Client: What are we starting from, and how does the design sit?

Consultant: The target is a flavodoxin-like domain-containing protein from Bacillota: MNIRVIYHSSKSGNTEKLAKAIAEALGVKAEHIGKGSISFSRPVDLLFVGDGIYWAKPHRITRKFFKKLNPAPIRNAAVFATYGNQFKIGDDLKKLLQDKGINVVGDPFTCKGASVGTKNHGHPDETDLQNVMAFAQNIVALVK

The starting design is an 84-residue minibinder: MTLFEKAEEFVRDLIRAYGNGLLTDDQVDELMMEQLEENGEDFGVQMLAALDKLGDEREQDPKIDATVDELYSRAQEVLNEYAQ

The two are predicted to dock like this:
């Protein structure tokens, strides 16, 4: 099974923590969308896509990446996200993928992310990381 | 002047000043917070929309495109902190 983990994360690193936990649990690399070239030269059985979604939209970098993306190699995807105030923000990333014709497996994983101030300080915490690792393993089981 | 027009003028000024190295990261964050304190949470939503508009207009300029992406990140974080 070819599994890839891609994400965008700001300097606060909230979504990066989740992406690295997923990647560790699955024995793959976490690849930052804005910091390198990401291409899909062979079929991807499962793509984990993560972003910080604070105001109803994925980050501009994430949206530009998927605008240019040929979705044909991507068989299944799953979504993870960090949020500030709102519980439903992972749905916008799911919709972005679905609008490209990508099959999204399961519900998005979401957890709080710390802001530059004191909001949600300490998140993602160790419990959040354990939960996202379990989420990733559950999604792999669903695809198999 | 509409709230979006206020946000667009503010964002245009930020793109120029920050893109030319005239503002630090902290100064950008402070200016954004001042605008939110004065004009409310809806200004923050319009600021993100203005960044999208102005970034799309200048997408072919790599320096401007990168500046807009960074300002977008900072705007999201500042708006998240404000909205309590």
């Amino acid at each position: 099974m070819n599994i890839r983990v891609i994400y965008h994360s700001s300097k606060s690193g909230n979504t990066e923590k989740l992406a690295k936990a997923i990647a560790e649990a699955l024995g793959v690399k976490a690849e930052h969308i804005g910091k390198g070239s990401i291409s899909f030269s062979r079929p991807v059985d499962l793509l984990f896509v993560g972003d910080g979604i604070y105001w109803a939209k994925p980050h501009r970098i994430t949206r530009k990446f998927f605008k240019k993306l040929n979705p044909a190699p991507i068989r299944n995807a799953a979504v993870f996200a960090t949020y500030g105030n709102q519980f439903k923000i992972g749905d916008d990333l799911k919709k972005l993928l679905q609008d490209k014709g990508i099959n999204v497996v399961g519900d998005p994983f979401t957890c709080k992310g710390a802001s530059v101030g004191t909001k949600n300080h300490g998140h993602p915490d160790e419990t959040d990381l354990q939960n996202v690792m379990a989420f990733a393993q559950n999604i792999v089981a669903l695809v198999k | 002047m509409t709230l979006f027009e206020k946000a667009e003028e503010f964002v245009r000024d930020l793109i120029r000043a920050y893109g030319n190295g005239l503002l630090t990261d902290d100064q950008v964050d402070e200016l954004m917070m001042e605008q939110l304190e004065e004009n409310g949470e809806d200004f923050g939503v319009q600021m993100l929309a203005a960044l999208d508009k102005l970034g799309d207009e200048r997408e072919q300029d790599p320096k401007i495109d990168a500046t807009v992406d960074e300002l977008y990140s900072r705007a999201q974080e500042v708006l998240n902190e404000y909205a309590q």

Its third and fourth helices lie across the target's Y54, W55 and H59, with acidic side chains facing target K11, K57, R60, R63 and K64. Every structure and outcome here is computed, and none has been confirmed by experiment.

Client: What does Q84->D do?

Consultant: Predicted binding is essentially unchanged. The binder's last residue rests against target K119 either way, and the added charge forms no salt bridge. We keep Q84.

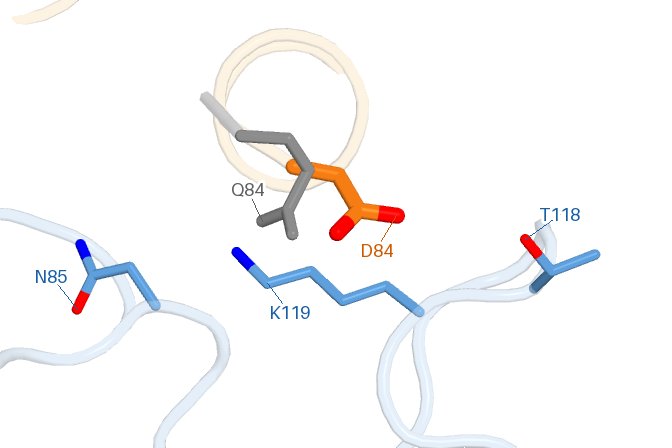
Q84->D near target N85, T118 and K119, with the old side chain gray, the new one orange and target residues blue. In every panel, a dashed line is a polar contact in that particular model; some don't hold up in repeat predictions, and the text doesn't count them.

Client: And E77->V, in helix 4?

Consultant: Computed binding goes down. E77 hydrogen-bonds to target S10 and S12 and touches V116. Valine cannot make those bonds, but the mutant has no reliable placement, so the cause is uncertain. E77 stays.

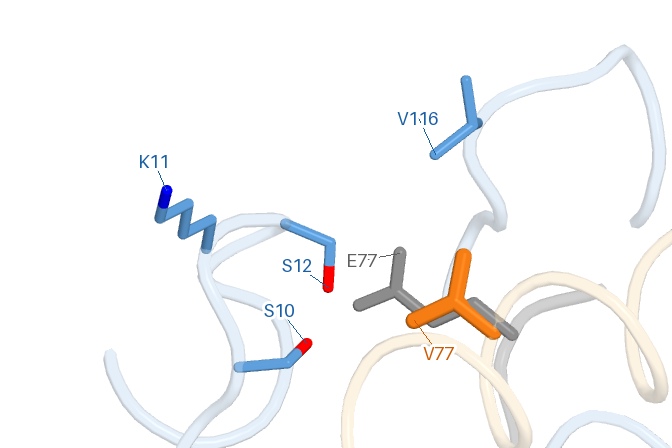
E77->V beside target S10, K11, S12 and V116.

Client: What about N80->E, further along that helix?

Consultant: Predicted affinity rises. Asparagine lies against target Y54. The longer glutamate also reaches W55 and hydrogen-bonds to target N85, including its backbone, which may explain the gain. This becomes the running best.

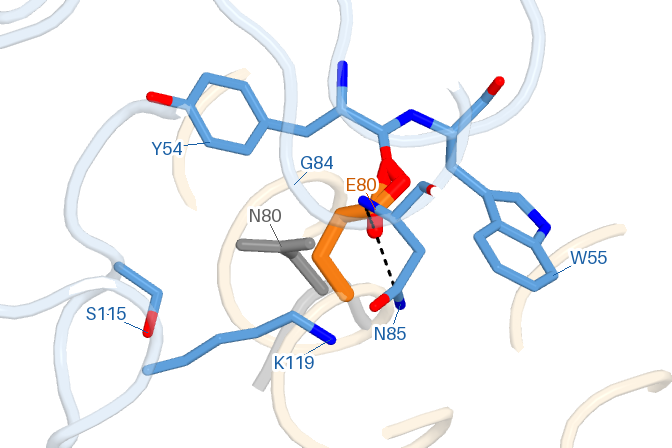
N80->E among target Y54, W55, G84 and N85.

Client: How does D52->F/S73->N fare?

Consultant: Predicted binding is greatly reduced. D52, in helix 3, forms salt bridges with target K57 and R63, while S73, in helix 4, hydrogen-bonds to H59. Phenylalanine cannot pair with those charges, but the mutant's position is too uncertain to interpret, and either change could be responsible. Neither is kept.

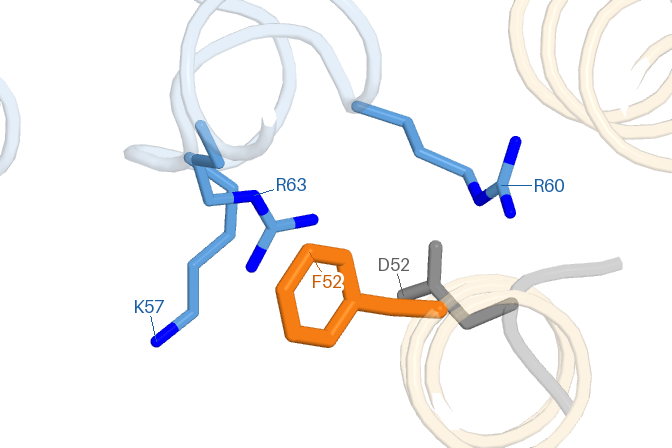
D52->F with target K57, R60 and R63.

Client: What happens with R12->K/E77->M?

Consultant: The modelled interaction gets much stronger. Position 12, in helix 1, has no lasting target contact with either residue. Methionine at 77 gives up the bonds to target S10 and S12 and settles against Y54, a suitable partner for a flexible, nonpolar chain. Elsewhere, binder Y18 gains a hydrogen bond to target K11, and salt bridges rearrange. Methionine is the likelier contributor, though the changes are not separated. Both enter the running best.

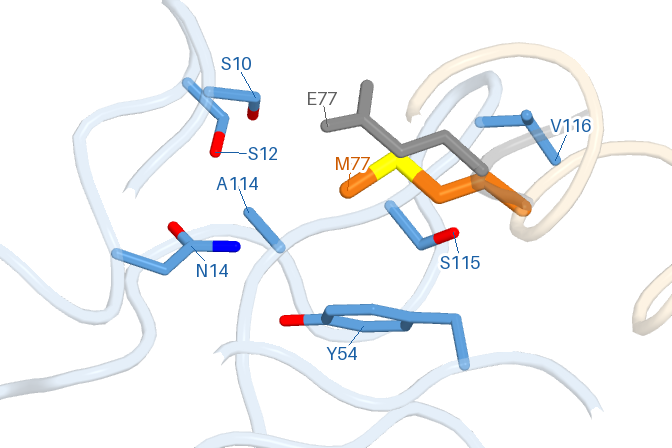
E77->M with target S10, S12, Y54, S115 and V116.

Client: And Q76->W, next door?

Consultant: Computed binding goes down sharply. Q76 lies against target Y54 and W55 and hydrogen-bonds to the backbone of W55 and K57. Tryptophan keeps the aromatic contacts and adds H59, but those bonds disappear and the binder shifts. Bulk seems a poor substitute for an amide here, and Q76 remains.

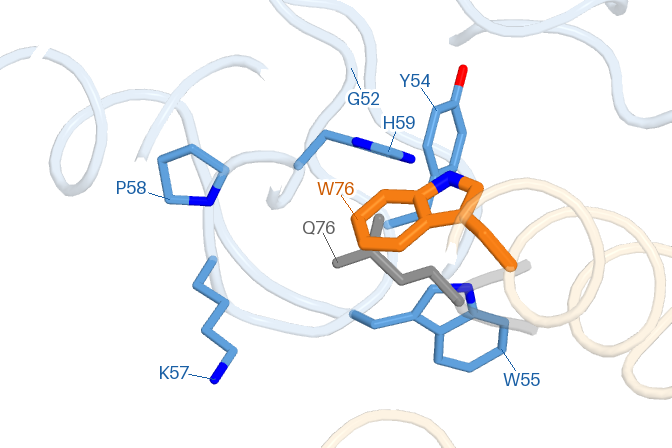
Q76->W beside target Y54, W55, K57 and H59.

Client: What about D65->N/Y72->R, both in helix 4?

Consultant: Predicted affinity falls steeply. N65 only grazes target R60, where D65 forms a salt bridge. Y72 lies against target H59 and R60 and hydrogen-bonds to R63, whereas arginine keeps the H59 contact but brings positive charge close to R63. Both plausibly suit this basic patch less well, though their shares are unknown. We drop both.

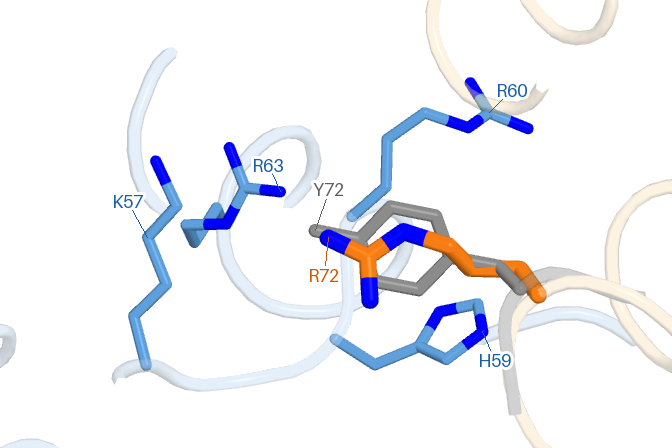
Y72->R near target H59, R60 and R63.

Client: What does E81->F do?

Consultant: It is predicted to be tolerated. Both residues touch target V116, and losing glutamate's salt bridge to K119 makes no clear difference, so that pairing appears dispensable. The running best keeps E81.

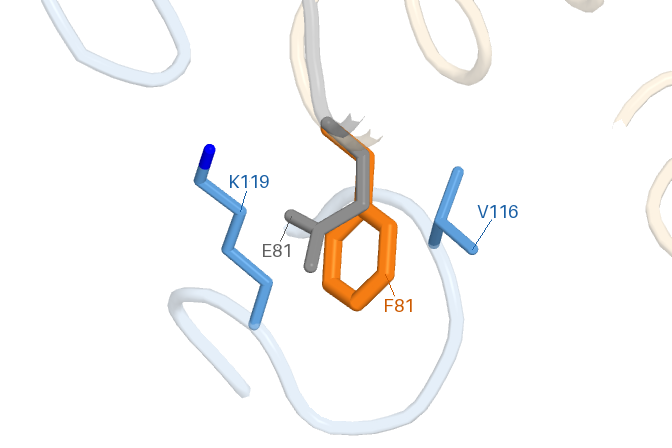
E81->F beside target V116 and K119.

Client: And M77->A?

Consultant: The modelled interaction gets much weaker. Alanine merely brushes target Y54, S115 and V116. Binder Q76 also loses its bond to the target's W55 backbone, and E80 its salt bridge to K119. Together with the valine mutant, this suggests that position 77 needs reach. Methionine stays.

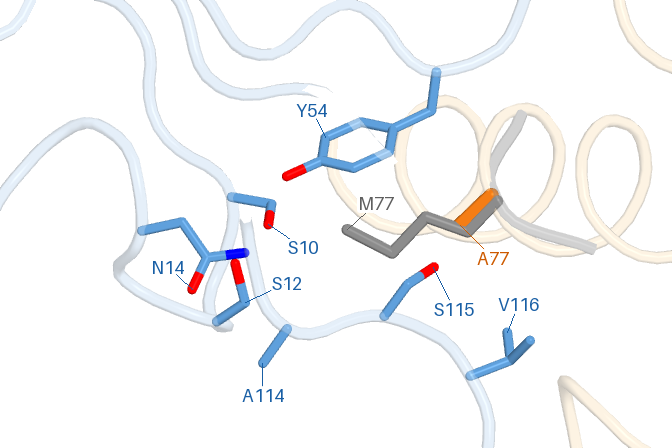
M77->A with target Y54, S115 and V116.

Client: How about L48->Q/L79->S?

Consultant: The pair is predicted to be very damaging. These leucines, in helices 3 and 4, both contact target W55. Their polar replacements still touch it, but probably make a poorer hydrophobic seat for its ring, and binder Q76 no longer lies against it. The loss cannot be assigned to one change, and both leucines stay.

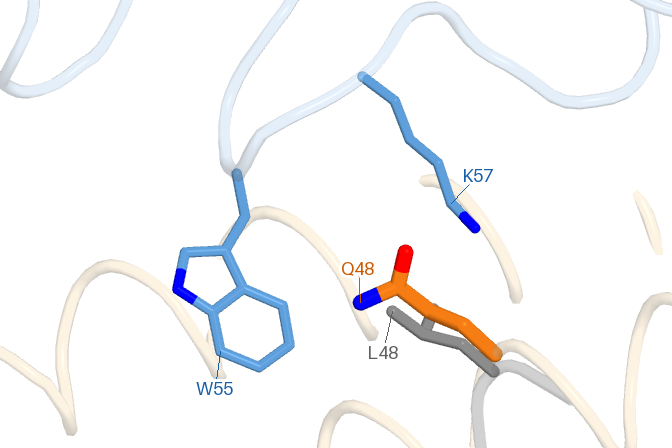
L48->Q near target W55 and K57.

Client: What comes of D69->N, in helix 4?

Consultant: Predicted binding is improved. The residue keeps its backbone hydrogen bond with target H59 and its contacts with H59 and I61, while its salt bridge to R60 becomes a hydrogen bond. Binder D52 gains a backbone hydrogen bond with R60. With other acids already around that arginine, a neutral amide may fit more comfortably. N69 joins the running best.

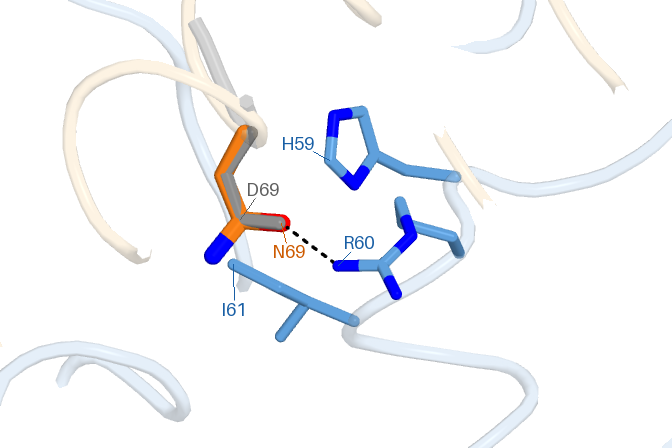
D69->N beside target H59, R60 and I61.

Client: And D56->V, in helix 3?

Consultant: Predicted affinity falls a long way. D56 forms salt bridges with target R60 and K64, while valine hardly reaches R60. Binder Q76 also loses its hold on target W55. The charge here probably helps anchor the helix, and we keep it.

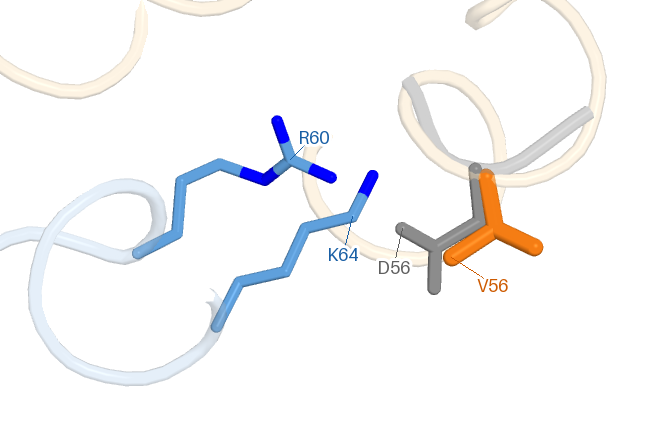
D56->V with target R60 and K64.

Client: What about its neighbour, G55->H?

Consultant: Computed binding goes down substantially. Glycine scarcely meets target R60, whereas histidine lies against it and hydrogen-bonds to it. However, binder D52 loses its backbone hydrogen bond with R60, so the new side chain may disturb a better arrangement. It is not kept.

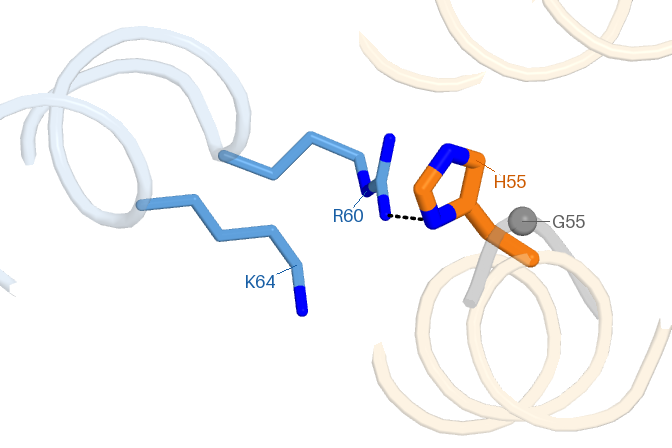
G55->H near target R60 and K64.

Client: And G55->D?

Consultant: Predicted binding is reduced. Aspartate finds no lasting partner on the target. Binder L51 gains a backbone hydrogen bond with target R60, but D52 loses its own, and D56 loses its salt bridge to R60. Both replacements suggest that glycine leaves useful room around the arginine, so it stays.

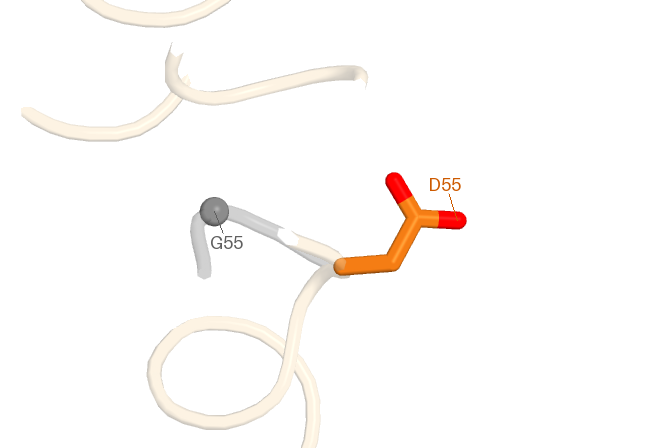
G55->D, with the old binder laid onto the new pose and no target residue close enough to draw.

Client: What does S73->A do on its own?

Consultant: The modelled interaction gets weaker. Serine hydrogen-bonds to target H59, while alanine only skims H59 and S10. The missing hydroxyl is the likely reason, and S73 is retained.

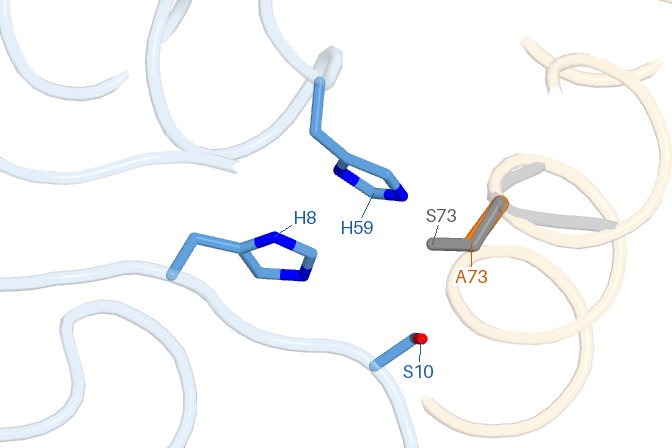
S73->A with target H8, S10 and H59.

Client: And the reversal, E80->N?

Consultant: Computed binding stays about level. Asparagine keeps contact with target Y54 and hydrogen-bonds to N85, but loses G84, the N85 backbone bond and the K119 salt bridge. Binder D29 gains contact with target V116. Glutamate's earlier advantage may depend on the surrounding sequence, though the contacts do not settle why. E80 remains.

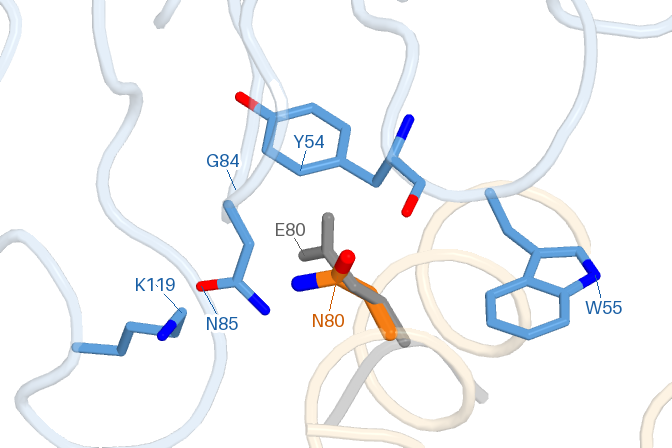
E80->N among target Y54, G84, N85 and K119.

Client: What about E70->W, in helix 4?

Consultant: It is predicted to be highly damaging. Both residues lie against target S10 and K11, but tryptophan loses glutamate's hydrogen bond to the K11 backbone. This polar loop seems to prefer an acceptor to a large ring. E70 stays.

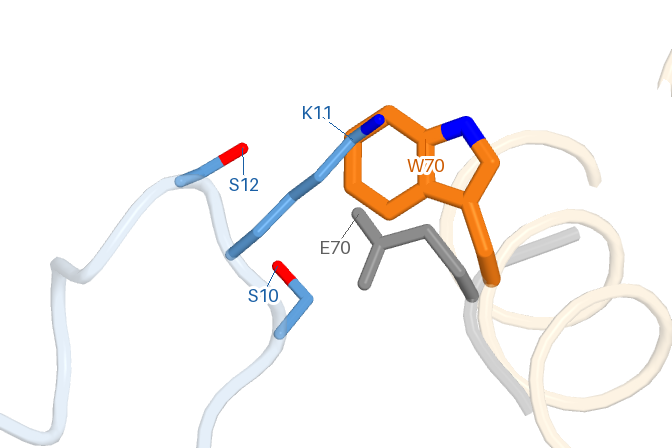
E70->W beside target S10, K11 and S12.

Client: Which design comes out best overall?

Consultant: The one carrying R12->K/D69->N/E77->M/N80->E: MTLFEKAEEFVKDLIRAYGNGLLTDDQVDELMMEQLEENGEDFGVQMLAALDKLGDEREQDPKIDATVNELYSRAQMVLEEYAQ

Its predicted binding is greatly improved over the start, and its interface is modelled with confidence.

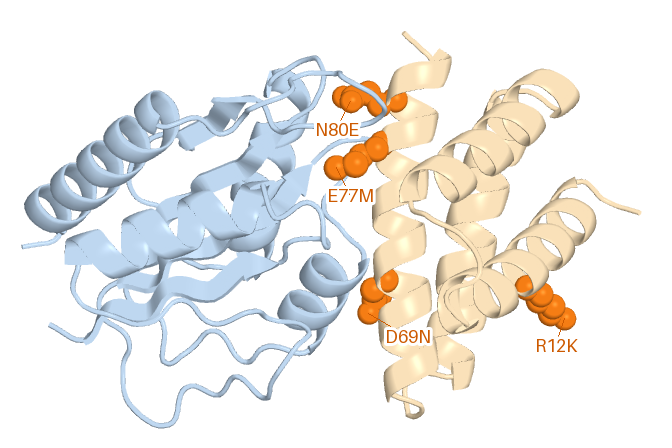
The final complex, with the target pale blue, the binder pale orange and side chains that differ from the start as orange spheres.

Client: So what does this target want from a binder?

Consultant: Around target Y54 and W55, the predictions favor long nonpolar side chains, with methionine at binder 77 and leucines at 48 and 79, the latter tested only together. They also favor well-placed hydrogen bonds: Q76 to the target's W55 and K57 backbone, S73 to H59, and E70 to the K11 backbone.

At the target's R60, R63 and K64, they favor an acid at binder 56, glycine at 55 and neutral asparagine at 69. D52, D65 and Y72 look worth keeping, though each was changed only in a pair. Position 80 accepts glutamate or asparagine in the final design, and 81 and 84 tolerate the replacements tried.

The predictions argue against short side chains at 77, tryptophan at 70 or 76, added bulk at 55 and, less certainly, positive charge beside target R63.